# Reading a Binder Interface on a Gnk2-Homologous Domain Protein

## The surface being covered

The binder covers a mixed patch of its target: strands carrying arginines, a loop with small and greasy side chains, and a late stretch where an aromatic residue and a proline give way to acidic residues. The target is the Gnk2-homologous domain-containing protein from the plant *Linum trigynum*, and the sequence shown may be one domain of it.

Target sequence: MSSSSSSSPRTAVLVVMIMPLIAIHYSTSPAAAQEIKFRCNALSFPLDDHRRVCAYHLLDHLLGWTDPVPVGEFYDTYDCDKGKHTVYGHRKRDDGDAAAACLAKAKDILQKKQCDGRMGGMAWGEGCYMRFEIYPLEDDDDYSD

The binder is a 68-residue minibinder, and it begins as this sequence.

Starting design: MKLEENEVALYDKKKDKIIAKGKPKEIFADVENDEFILQLKGSPKETKISRKDVSNYELYYNGELVKL

Structure prediction before any mutation:
Amino acid sequence: MSSSSSSSPRTAVLVVMIMPLIAIHYSTSPAAAQEIKFRCNALSFPLDDHRRVCAYHLLDHLLGWTDPVPVGEFYDTYDCDKGKHTVYGHRKRDDGDAAAACLAKAKDILQKKQCDGRMGGMAWGEGCYMRFEIYPLEDDDDYSD
Amino acid sequence: MKLEENEVALYDKKKDKIIAKGKPKEIFADVENDEFILQLKGSPKETKISRKDVSNYELYYNGELVKL
């Protein structure tokens, strides 16, 4: 649904990766090019491990249940078991409804779909990025001292 | 096994040897090749383990065994 004020034919399903050579290894379609990309942590929480719930709480915080969802880059943590286990989160989002929808879909992949039950994962699309892991996500030398 | 905080160590049980140790940059599943992939901060190399071989390895994080 596009509002008349922001109605846009930008539902560009024209991202067609026409690469016949790559089709030998990997077929690309317009729908697949618009899907949220992801990678899941190779490790899974045991069934009924309470840290899964902690990860879900973290993902809720990263999404920001406010309206509008905050634009920009955000890091957060959630402590399980009095800090014995910590889950770490990171998300980015551009301005606009498409980016907000992208972020919500990324969260679903991490929490409910492809990465459900994993000890982490990363999902991203045009204008959005979400990740959580059981280890810190800071890749720089930015120590908290 | 003793590690620094937030470190992993990947132990090869058959060789009795740690083959990767450090702070994780990414730990992910390569679904297409059915592999465990470990990338460490400060290292350009990836450690890849086929799922069929994971029983030969143990991963420790913060000194705790994490089941592969």

On the target, R39, C40, Y88, M122 and R131 lie in strands. N41 to S44, R118, M119 and the stretch from I134 to D140 lie in loops, and R51 sits in a helix. The binder's third strand, residues 25 to 29, runs through the middle of the contact, with its sixth strand and several loops around it.

Every structure and every outcome below is a model's prediction; none has been measured in a laboratory. Each design is compared with the reference, meaning the best design so far.

## The sixth strand and the N-terminal loop

What does L59->R + Y61->V + E64->A do to binding? In the starting design, the binder's L59 rests on the target's L43. Y61 hydrogen-bonds to the backbone of I134 and lies against I134 and Y135, while E64 only skirts K84 and H85. The substitutions are predicted to weaken binding severely, so the starting design remains the reference. The model no longer places the binder with confidence, so there are no new contacts to read. A charged arginine in place of a greasy leucine may be part of the trouble, but the three changes can't be separated.

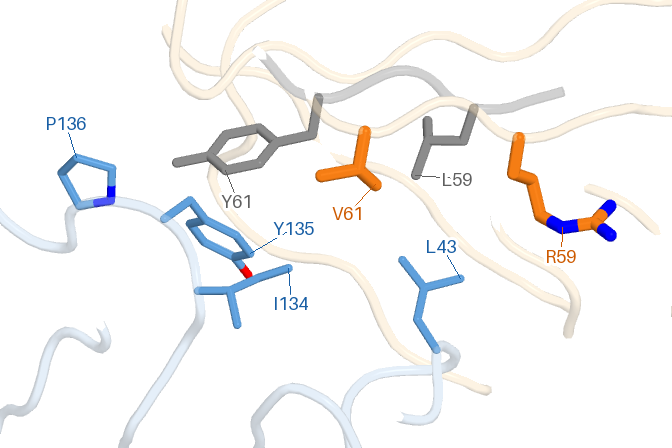
Close-up of Y61->V and L59->R, with the old side chains gray, the new ones orange, and the target's L43, I134, Y135 and P136 blue. Each close-up shows one of several predicted models, with close polar atoms joined by dashes; the description keeps to bonds found in a majority of the models.

Can the N6->G variant out-bind the reference? N6 sits in a binder loop, against the target's P136. No, the prediction is that it falls short, and the reference stays. G6 keeps no lasting contact with the target, and the binder's K41 also loses its hydrogen bond to the backbone of E138. Glycine has no side chain to offer P136, which probably accounts for some of the loss.

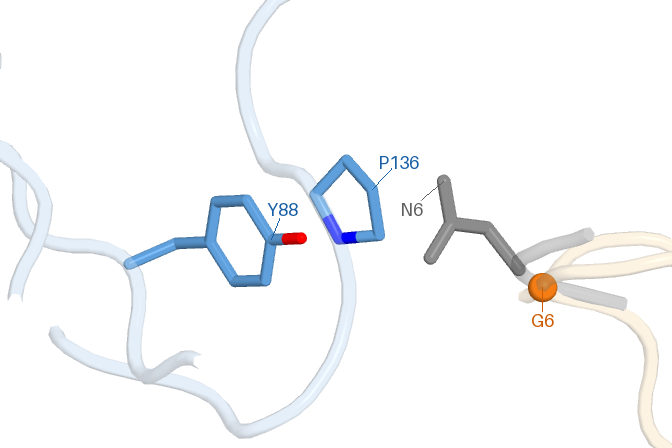
Close-up of N6->G beside the target's Y88 and P136.

## The third strand, from K25 to E29

Relative to the reference, would A29->E be expected to raise or lower binding? A29 pairs backbone to backbone with the target's C40, and its small side chain touches A42. Raise it, according to the prediction, and this design becomes the new reference. E29 keeps both contacts and adds a salt bridge with the target's R118. The likely reason is charge: a negative side chain now meets a positive one.

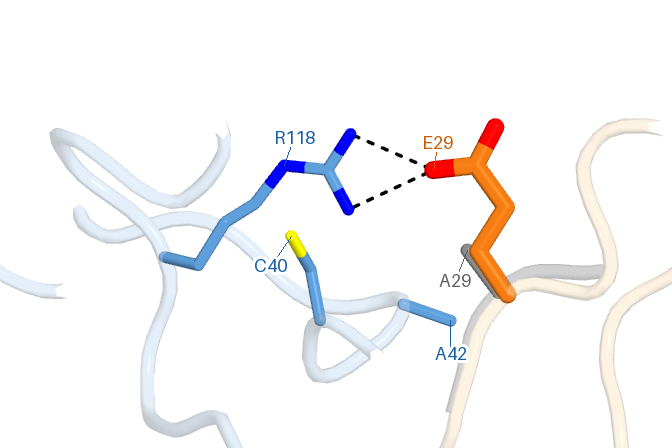
Close-up of A29->E with the target's C40, A42 and R118.

If we introduce K25->I + K41->G + K67->R, should we expect the binder to improve? K25 makes a backbone hydrogen bond to the target's R131. K41 hydrogen-bonds to the backbone of E138 and lies against D139, and K67 has only a marginal contact with L43. No, a decline is predicted, and the reference is unchanged. I25 keeps the backbone bond, and R67 gains one to the backbone of F45, but G41 holds nothing steadily. Nearby, I27 gives up N41 and L43 in exchange for a backbone pairing with A42, E29 leaves A42, and L68 settles on L43. Losing two positive charges near the target's acidic E138 and D139 may hurt, though no single substitution can be blamed.

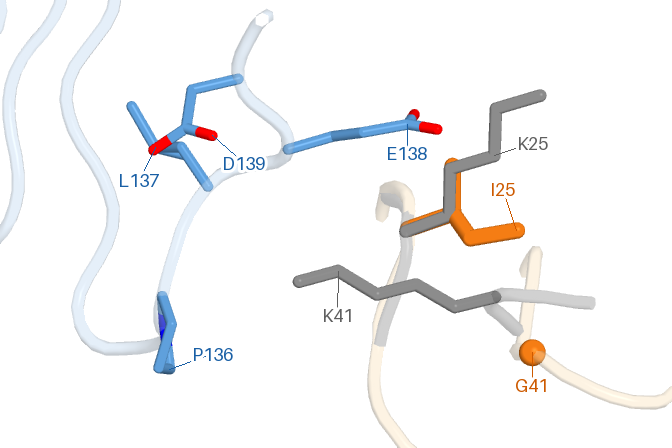
Close-up of K25->I and K41->G with the target's P136, L137, E138 and D139.

How would you describe the impact of I27->V on binding? I27 reaches N41, L43 and Y135 on the target, and its backbone hydrogen-bonds to Y135. The impact is negative, by prediction, and the reference stays. V27 makes the same set of contacts, so the list itself does not explain the drop. Valine is smaller than isoleucine, and it may simply fill the greasy site less well.

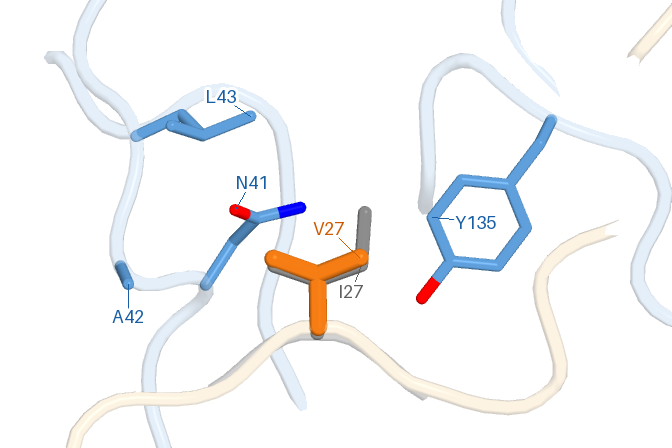
Close-up of I27->V with the target's N41, A42, L43 and Y135.

## Y61, P24 and the strand between them

What does Y61->M do to binding? Y61 still hydrogen-bonds to the backbone of the target's I134 and covers I134 and Y135. Nothing notable is predicted; binding holds steady, and the reference is kept. M61 touches only I134, having lost both the hydrogen bond and Y135. Those losses might suggest a decline, but methionine is also large and greasy, which may compensate.

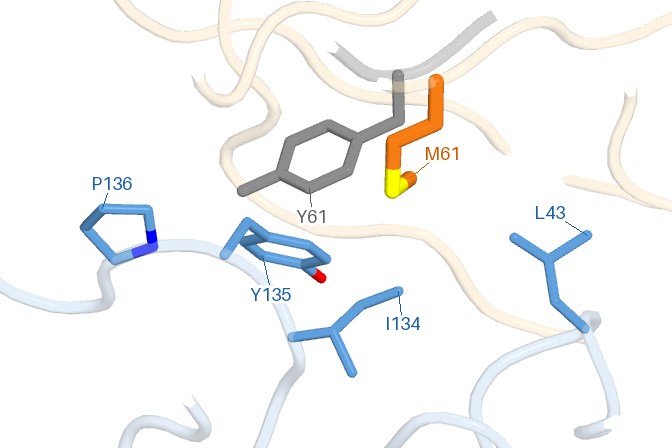
Close-up of Y61->M with the target's L43, I134, Y135 and P136.

Can the P24->Y + F28->Q + Y61->E variant out-bind the reference? P24 sits against the target's Y135, F28 lies on R39, and Y61 has the contacts just described. No, it is predicted to fall far short, and the reference stands. The binder again has no trustworthy placement, so the new side chains cannot be read. The set takes away two aromatic side chains and brings in a negative charge, but which change matters most is unknown.

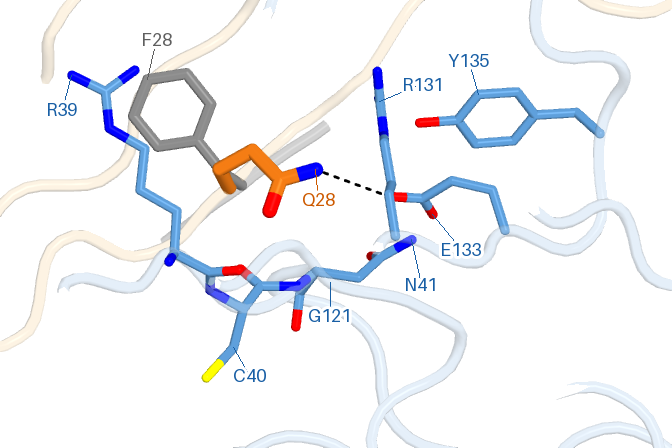
Close-up of F28->Q with the target's R39, C40, N41, G121, R131, E133 and Y135.

Relative to the reference, would E29->Y raise or lower binding? E29 pairs with the backbone of C40, touches A42 and forms the salt bridge with the target's R118. Lower it, and by a wide margin, the model predicts; E29 stays in the reference. Y29 keeps C40 and A42 but loses the salt bridge. Losing that charge pair probably contributes, although the original alanine lacked it too, so it may not be the whole story.

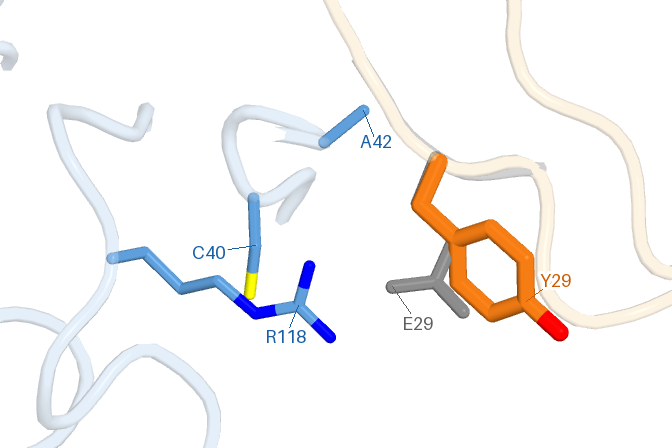
Close-up of E29->Y with the target's C40, A42 and R118.

If we introduce P24->T, should we expect improvement? P24, in a binder loop, rests on the target's Y135. No, a steep decline is predicted, and the reference keeps its proline. T24 still touches Y135, L68 gains contact with L43, and I27 loses N41. These small shifts do not explain so large a fall.

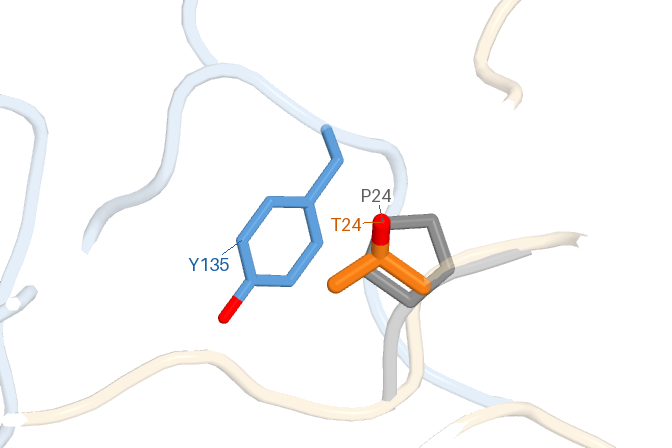
Close-up of P24->T with the target's Y135.

How would you describe the impact of F28->W + K41->Q + L68->A? F28 lies on the target's R39, K41 bonds to the backbone of E138 and touches D139, and L68 grazes L43. The impact is positive, by prediction, and this triple variant becomes the new reference. W28 still covers R39, Q41 now sits against E138, and A68 still only grazes L43. Tryptophan's larger aromatic face may suit R39, but the three came together and their shares are unknown.

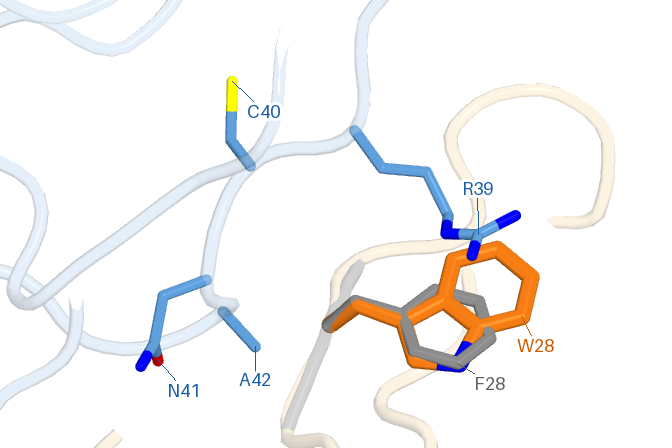
Close-up of F28->W with the target's R39, C40, N41 and A42.

## Charges and loops around the strand

What does E26->S do to binding? E26, on the third strand, forms a salt bridge with the target's R39. Nothing notable is predicted, so the reference remains. S26 has only slight contact with R39, R131 and Y135. A charge pair has gone at little predicted cost, which suggests that this one contributes little overall.

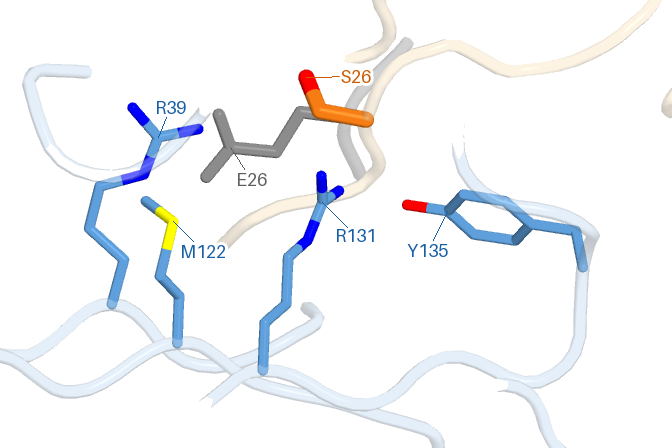
Close-up of E26->S with the target's R39, M122, R131 and Y135.

Can the P24->N + K25->T + L59->V variant out-bind the reference? P24 rests on the target's Y135, K25 makes its backbone bond to R131, and L59 covers L43. No, it is predicted to fall far short, and the reference stays. The model gives no reliable placement, so the contacts offer no explanation, and the three substitutions cannot be told apart here.

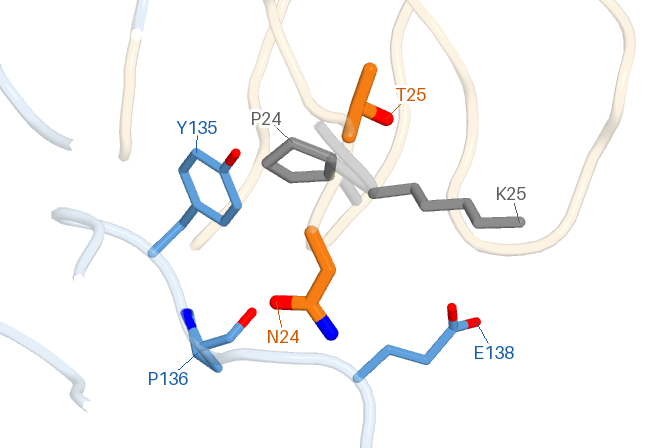
Close-up of K25->T and P24->N, with the variant laid onto the earlier design's pose, beside the target's Y135, P136 and E138.

Relative to the reference, would E29->R raise or lower binding? E29 holds C40, A42 and the salt bridge with the target's R118. Lower it, very substantially, by prediction; the reference is unchanged. R29 keeps C40 and A42 but brings a positive charge close to R118, and like charges repel.

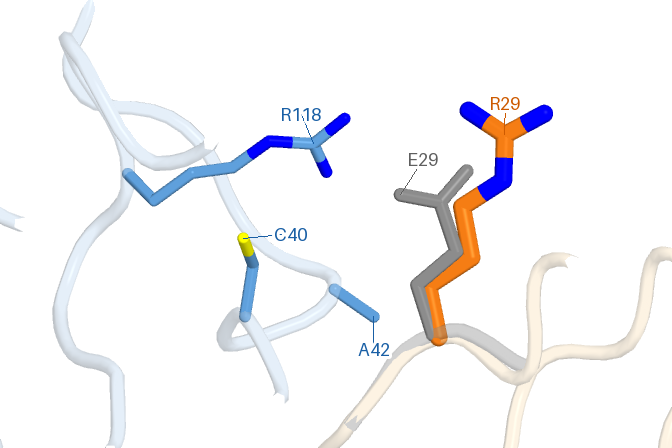
Close-up of E29->R with the target's C40, A42 and R118.

If we introduce L59->V alone, should we expect the binder to improve? L59 covers the target's L43. Yes, improvement is predicted, and this design becomes the new reference. V59 still covers L43, while K67 gains a backbone pairing with S44. The slimmer greasy side chain may let the neighboring loop settle closer. It also suggests that the earlier triple failed through P24->N, K25->T or their combination with the rest, not through L59->V by itself.

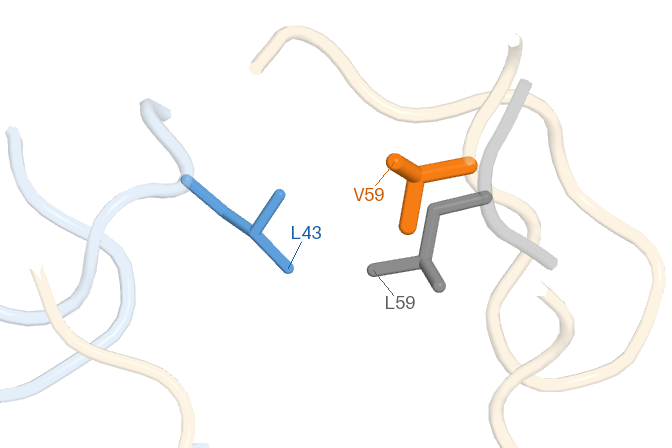
Close-up of L59->V with the target's L43.

How would you describe the impact of I27->T + Q41->K + V66->W? I27 reaches N41, L43 and Y135, Q41 sits against E138, and V66 covers L43 and M119. The impact is strongly negative, by prediction, and the reference stands. T27 retains only Y135, K41 makes marginal contact with P136, E138 and D139, and W66 turns to R51 and M119. E29 loses A42, and K67 loses S44. Threonine is more polar than isoleucine, a plausible handicap beside L43, but the blame remains shared.

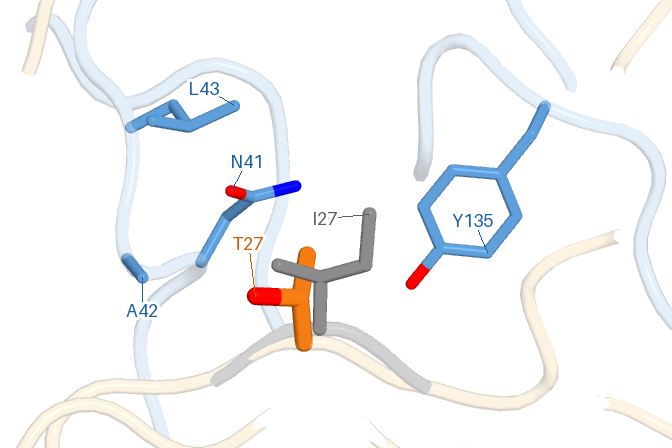
Close-up of I27->T with the target's N41, A42, L43 and Y135.

What does E26->D do to binding? E26 pairs with the target's R39. Nothing notable, the model predicts, and the reference is kept. D26 forms salt bridges with both R39 and R131 but sits near the negative E133. K67 swaps its S44 pairing for contact with L43, and V66 leaves L43. The added attraction and the new repulsion may roughly cancel.

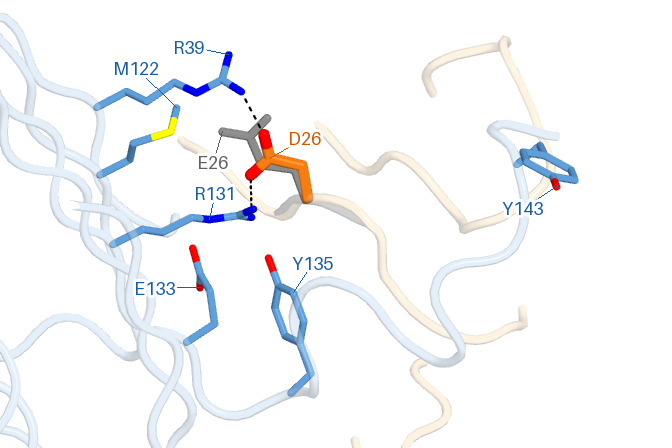
Close-up of E26->D with the target's R39, M122, R131, E133, Y135 and Y143.

Can the Y61->R variant out-bind the reference? Y61 bonds to the backbone of the target's I134 and covers I134 and Y135. No, it is predicted to fall far short, so the reference is not replaced. R61 keeps both contacts with I134 but loses Y135. The whole binder shifts, V66 leaves L43, and K67 loses S44. A charged side chain probably suits this largely greasy spot poorly.

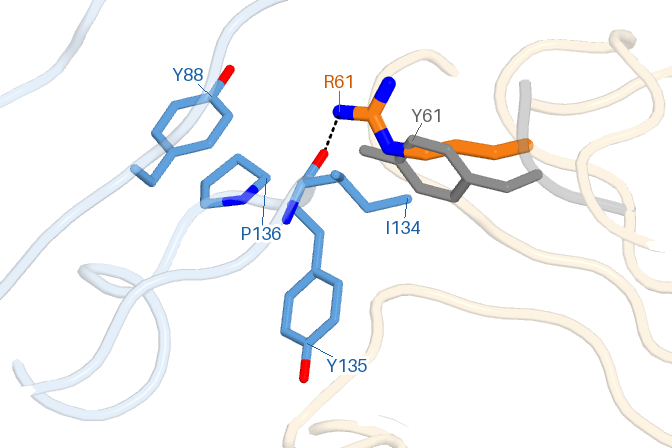
Close-up of Y61->R with the target's Y88, I134, Y135 and P136.

## The final complex and what this target wants

The best design overall is the one that carries A29->E, F28->W, K41->Q, L68->A and L59->V. It is predicted to bind far better than the starting design.

Final design: MKLEENEVALYDKKKDKIIAKGKPKEIWEDVENDEFILQLQGSPKETKISRKDVSNYEVYYNGELVKA

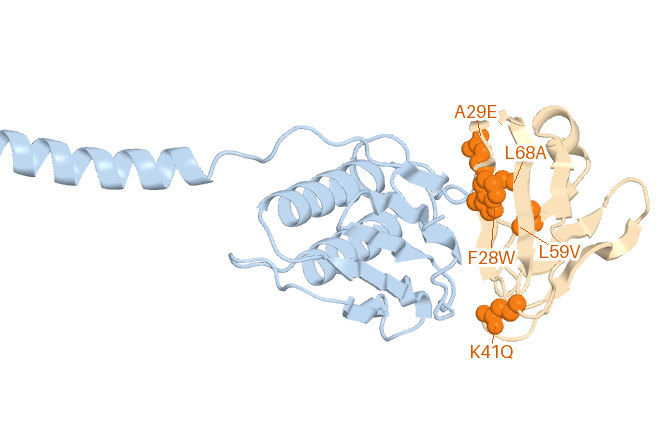
The whole final complex, with the target pale blue, the binder pale orange, and the side chains that differ from the start shown as orange spheres.

The predictions favor a binder whose third strand does most of the work. Position 29 wants a negative side chain facing the target's R118; alanine is weaker there, and tyrosine and arginine are far worse. Position 27 favors isoleucine against N41, L43 and Y135, since even valine costs something. Position 26 is forgiving: glutamate, aspartate and serine come out about equal.

Around that strand, position 24 favors proline against Y135, and position 6 favors asparagine over glycine beside P136. Position 59 wants a modest greasy side chain on L43, with valine ahead of leucine. Position 61 accepts tyrosine or methionine near I134 and Y135, but arginine is strongly disfavored.

Some lessons stay tentative because the edits came in groups. Tryptophan at 28, glutamine at 41 and alanine at 68 are favored as a set. Changes at 25 and 66 appear only in groups that lose, so keeping K25 and V66 is the cautious choice. Above all, the predictions advise against placing a positive charge near R118 or at position 61, and against assuming that a preserved contact means preserved binding.